Editing a nanobody against HxsD

The target is HxsD, a His-Xaa-Ser system protein from Burkholderiales. The site centers on its N-terminal strand, with a neighboring strand and one face of a helix alongside.

Target sequence: MTVTTLKFDAAIYSVLAIEKGCYRLSDVLSSVIAKDGNDFLVEITFLGKGKTTEGMDATLARLKNEILDQNLREKIKVETAATRNLILAYAFSRTGLISNDSAKVHE

Starting nanobody: QVQLQESGGGSVQAGGSLKLSCAASGRTSGIRSMGWFRQAPGQDREFVATIIEDYLMKYADSVKGRFTISRDNAKNTGYLQMNSLKPEDTAVYYCAAALGDAGDGESEYDYWGQGTQVTVSS

Every structure and outcome here is computed, and nothing has been measured. Residues are numbered sequentially along each chain, without an antibody scheme.

At the start, the binder's Y55, M57 and Y59 in CDR2 and framework D61 form backbone hydrogen bonds with target K7, T5, V3 and M1, respectively, like paired strands in a sheet. Each mutant is made from the baseline, the best design so far.

What does M57F+Y59L do in CDR2? It is predicted to be harmful, and the baseline stays. Besides their backbone pairing, the original residues supply a methionine that rests against target T5. The mutant cannot be placed reliably on the target. A rigid ring may fit poorly where flexible methionine sat, but either edit could be responsible.

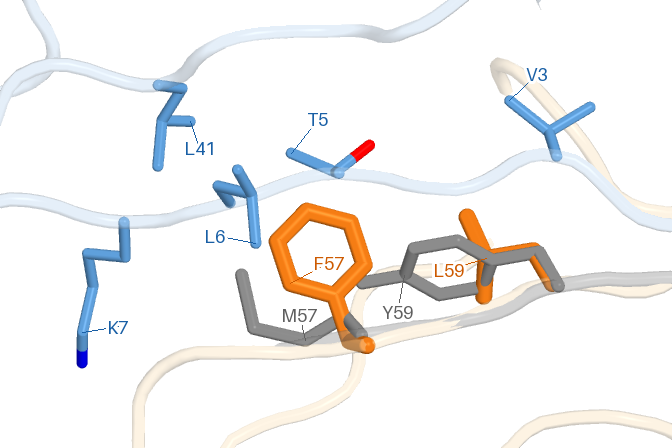
M57F+Y59L is overlaid on the baseline pose near target V3, T5 and K7, with old side chains in gray, new ones in orange and target residues in blue. These views use one predicted model apiece and draw its polar contacts as dashes; a bond that most other predictions lack is treated as absent in the text.

How does M57Y+D104S, spanning CDR2 and CDR3, fare? The pair is disfavored by the calculation and dropped. In the baseline, binder M57 touches target T5 and binder D104 touches target T2. The mutant has no dependable pose, so contacts cannot show which edit matters.

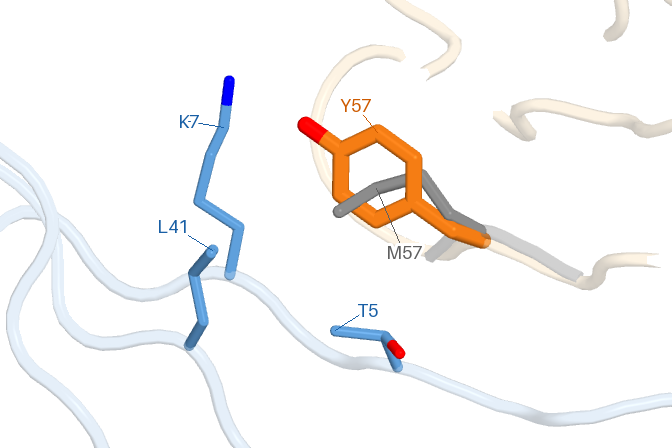
M57Y is overlaid on the baseline pose beside target T5, K7 and L41.

What follows from Y55Q+L56I in CDR2? This mutant is computed to be favorable and becomes the baseline. Binder Y55 lay against target L6 and K64. Glutamine gives up that packing, keeps the backbone pairing with target K7, and adds hydrogen bonds to the K7 backbone and target K64. Binder I56 retains leucine's contact with target L6 but not L60, while binder D54 gains a salt bridge to target K7. The polar gains may outweigh the lost packing, though neither edit can be credited alone.

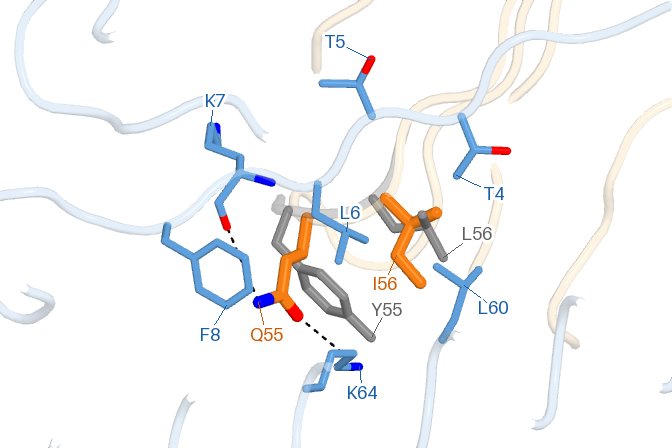
Y55Q+L56I is shown with target L6, K7, L60 and K64.

What is the effect of I56V+Y59H? It is strongly disfavored by the calculation and is not kept. Binder I56 sat against target L6 and binder Y59 paired with target V3, whereas the mutant finds no convincing placement. Valine is one carbon smaller and may underfill the space by L6, but the histidine could also contribute.

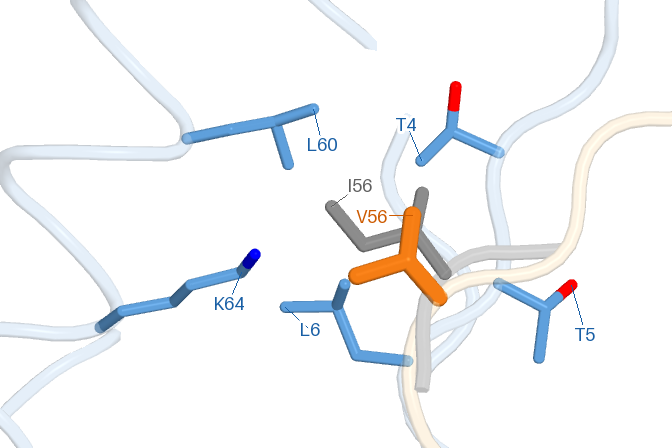
I56V appears among target T4, L6, L60 and K64.

What about M57Y alone? It is predicted to be very harmful, so methionine stays. The baseline's pairing and packing with target T5 give way to an uncertain pose. Here the loss belongs to a single edit, suggesting that this spot suits a slim, flexible side chain better than a bulky ring.

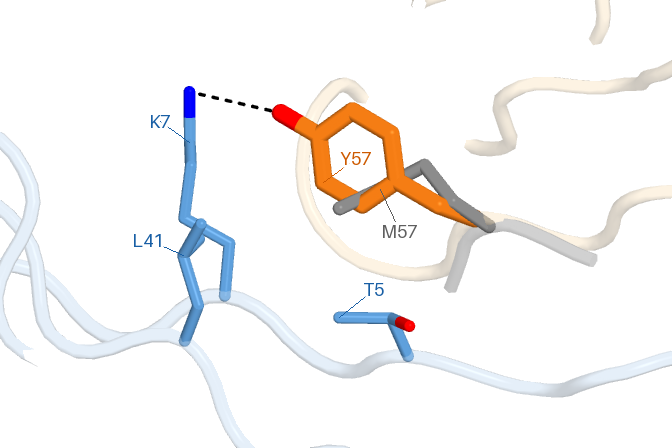
M57Y is drawn with target T5, K7 and L41.

How does E53R+Q55Y in CDR2 compare? It is computed to be highly unfavorable, leaving the baseline unchanged. Binder E53 had no consistent target contact, while binder Q55 hydrogen-bonded to target K7 and K64. No trustworthy pose emerges for the mutant. Tyrosine was accommodated in the starting design, which casts suspicion on the charge reversal, but the edits are not separated.

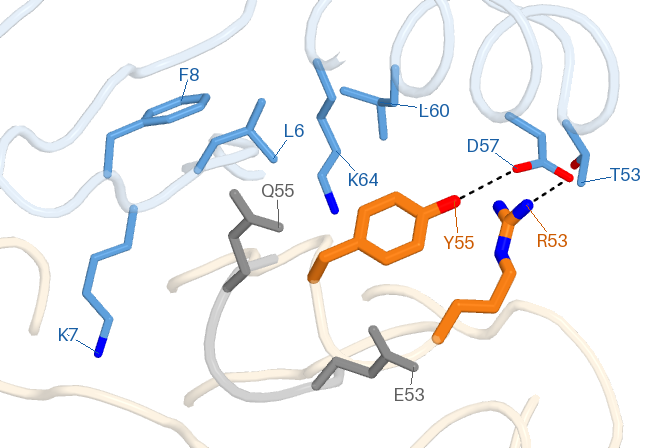
E53R+Q55Y is shown with target L6, K7, D57, L60 and K64.

What happens with I56S? The edit is predicted to be very harmful and is discarded. Isoleucine gave target L6 a hydrophobic partner, and with serine the model cannot settle on a complex. A small polar side chain is probably a poor match for that leucine surface.

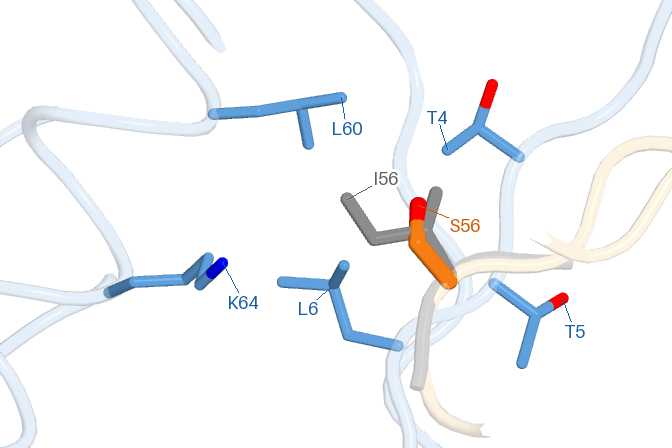
I56S is overlaid on the baseline pose near target L6, L60 and K64.

Where does Y59T+D104P lead? It is favored by the calculation, and both edits join the baseline. Binder T59 keeps the backbone pairing with target V3, and binder P104 rests on target T2 as aspartate did, so the contacts do not explain the gain. Threonine's preference for strands or proline's stiffening of CDR3 might help.

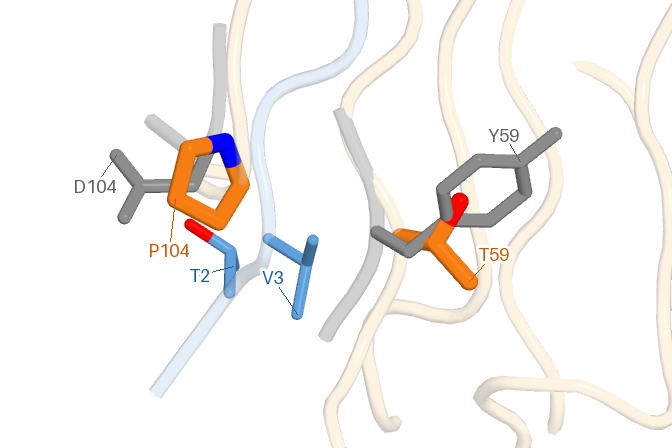
Y59T+D104P is drawn beside target T2 and V3.

What does Q55W bring? It is predicted to be helpful and is carried forward. In the outgoing baseline, binder Q55 bonds only to the backbone of target K7. Tryptophan preserves the strand pairing and spreads across target L6, F8 and K64. Its broad ring plausibly buries enough nonpolar surface, including the lysine's hydrocarbon stem, to offset the loss of glutamine's extra hydrogen bond and of the salt bridge from binder D54 to target K7.

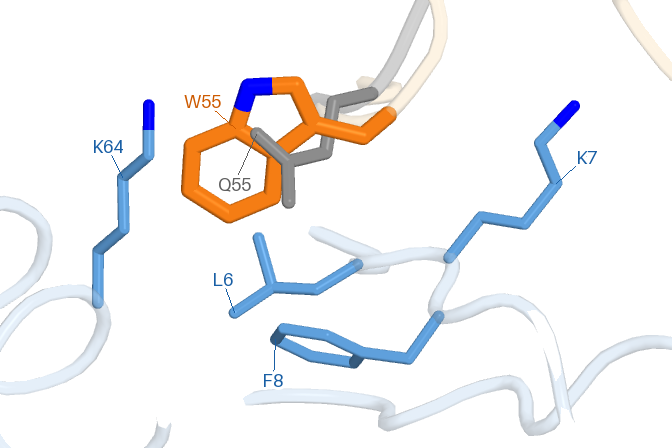
Q55W is shown with target L6, K7, F8 and K64.

How does W55Y+K58L turn out? The calculation strongly disfavors it, and the baseline holds. Binder W55 covered target L6, F8 and K64, and binder K58 leaned on target T4, but the mutant's placement is unreliable. The smaller ring may cover that patch less well, although replacing the lysine could matter as much.

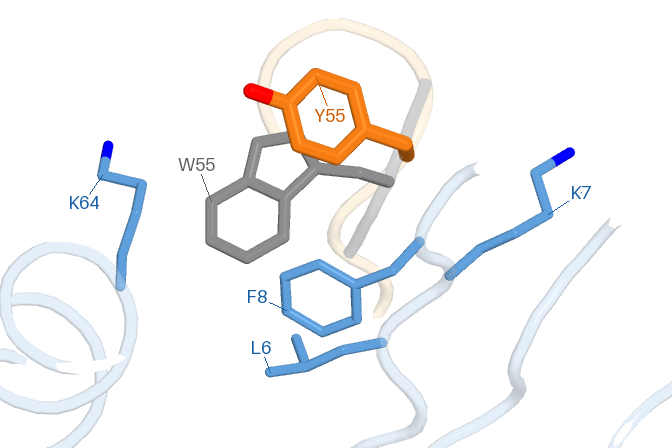
W55Y appears beside target L6, K7, F8 and K64.

What comes of I56T+K58E? This pair is computed to be highly unfavorable and is set aside. Binder T56 still meets target L6 and adds a hydrogen bond to target K64. However, binder E58 only grazes target T2, V3 and T4, where lysine packed against T4, and binder W55 shifts its packing from target L6 to K7. The new hydrogen bond apparently cannot repay the disturbed packing.

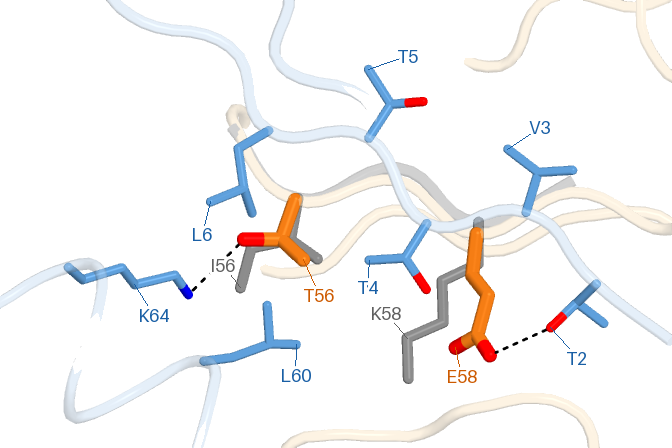
I56T+K58E is drawn with target T2, V3, T4, L6 and K64.

What does D101N do in CDR3? It is computed to be favorable and enters the baseline. Binder D101 had no lasting target contact, and asparagine just brushes target D57. So faint a contact explains little, though removing a negative charge near that aspartate may ease repulsion.

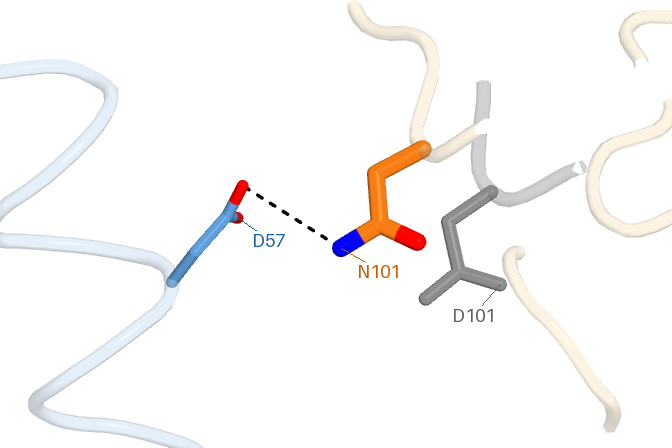
D101N is shown with target D57.

How is D54E+M57H judged? It is predicted to be very harmful, and neither edit is kept. Binder D54 skimmed target K7, while binder M57 paired with target T5 and nestled against T5 and K7. The mutant lacks a credible pose. This fits the other results for rings at binder position 57, although the longer acid may share the blame.

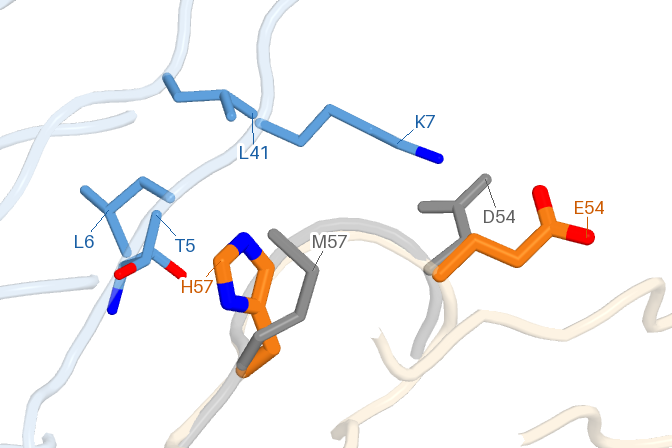
D54E+M57H is overlaid on the baseline pose near target T5, K7 and L41.

What is the result of T59R+N101F? It is disfavored by the calculation, so the baseline remains. Binder R59 maintains the backbone pairing with target V3, while binder F101 loses asparagine's light touch on target D57. An exposed hydrophobic ring could be costly, but these small contact changes leave the cause open.

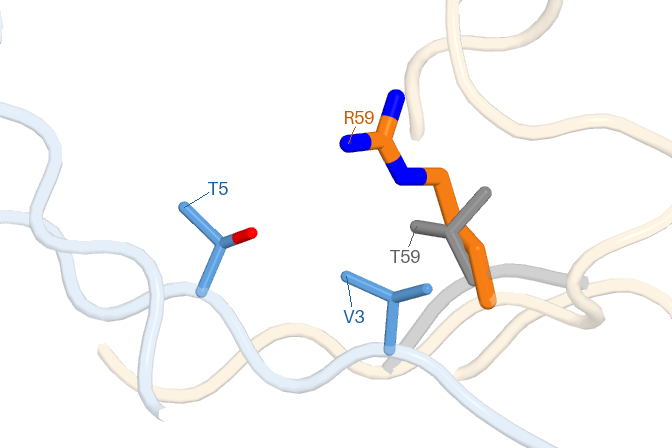
T59R appears with target V3 and T5.

How does K58Y fare? It is computed to be unfavorable, and lysine is retained. Both side chains lie against target T4, so the contacts offer no clear reason. Lysine's flexibility, or its positive charge in the vicinity of target D57, may suit the site better.

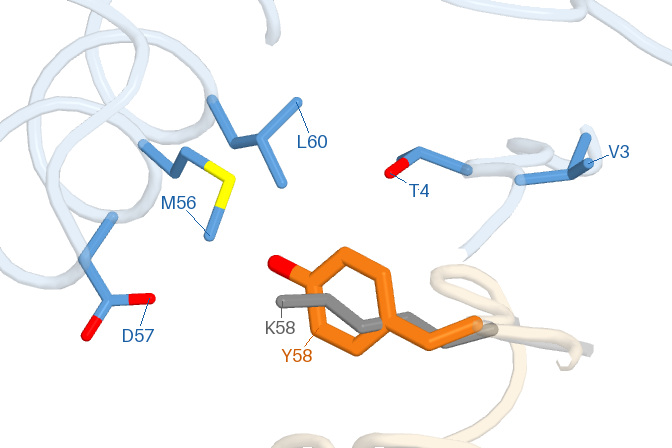
K58Y is drawn with target T4, M56, D57 and L60.

What changes with T59N+N101K? The pair is predicted to be harmless but no real gain, and the baseline stays. Binder N59 pairs with target V3 as threonine did, and binder K101 has no regular contact where asparagine brushed target D57. Unless the edits offset each other, neither the threonine side chain nor that faint contact seems essential.

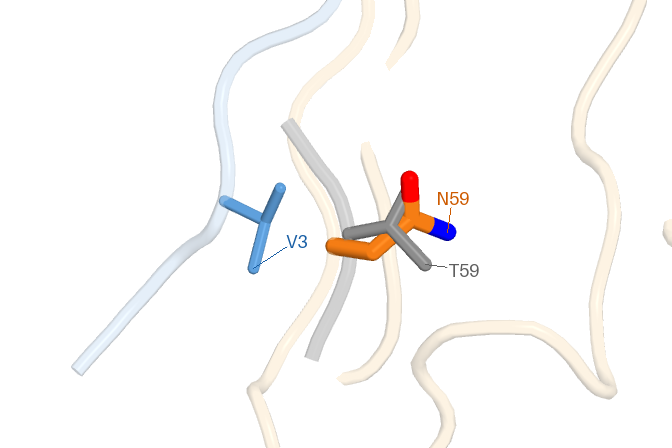
T59N is shown beside target V3.

The best design overall carries Y55W+L56I+Y59T+D101N+D104P. The calculation strongly favors it over the start, and its interface is predicted with confidence.

Final nanobody: QVQLQESGGGSVQAGGSLKLSCAASGRTSGIRSMGWFRQAPGQDREFVATIIEDWIMKTADSVKGRFTISRDNAKNTGYLQMNSLKPEDTAVYYCAAALGNAGPGESEYDYWGQGTQVTVSS

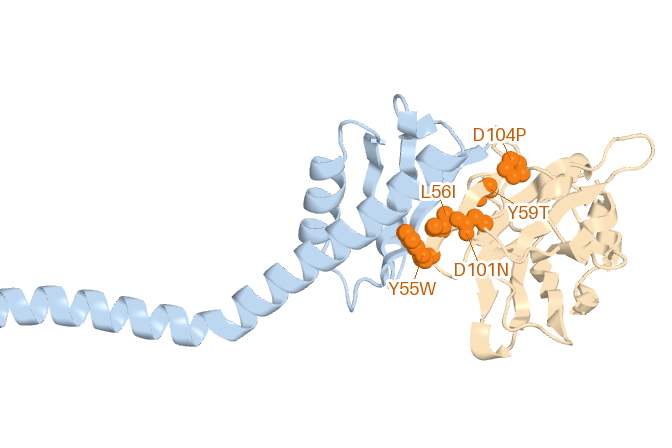
The whole final complex shows the target in pale blue and the binder in pale orange, with side chains that differ from the start as orange spheres.

Against HxsD, the predictions favor a binder that pairs with the N-terminal strand, using the backbones of positions 55, 57, 59 and 61 to meet target K7, T5, V3 and M1. Along that stretch they prefer broad tryptophan at binder position 55, over target L6, F8 and K64, and hydrophobic isoleucine at 56, which reaches target L6 and L60 in the final model. Flexible methionine at 57 suits target T5 and K7, and lysine at 58 suits target T4. Binder F47 and P104 rest on target T2, while the binder's own K64 contacts target V3 and forms a salt bridge with target E43, though no edit tests the framework contacts.

Binder positions 59 and 101 appear more tolerant, with the predictions favoring a small polar residue at 59 and a polar, nonacidic one at 101. They argue against rings at 57, smaller or polar residues at 56, and replacing the lysine at 58, with the firmest evidence coming from the single edits M57Y, I56S and K58Y.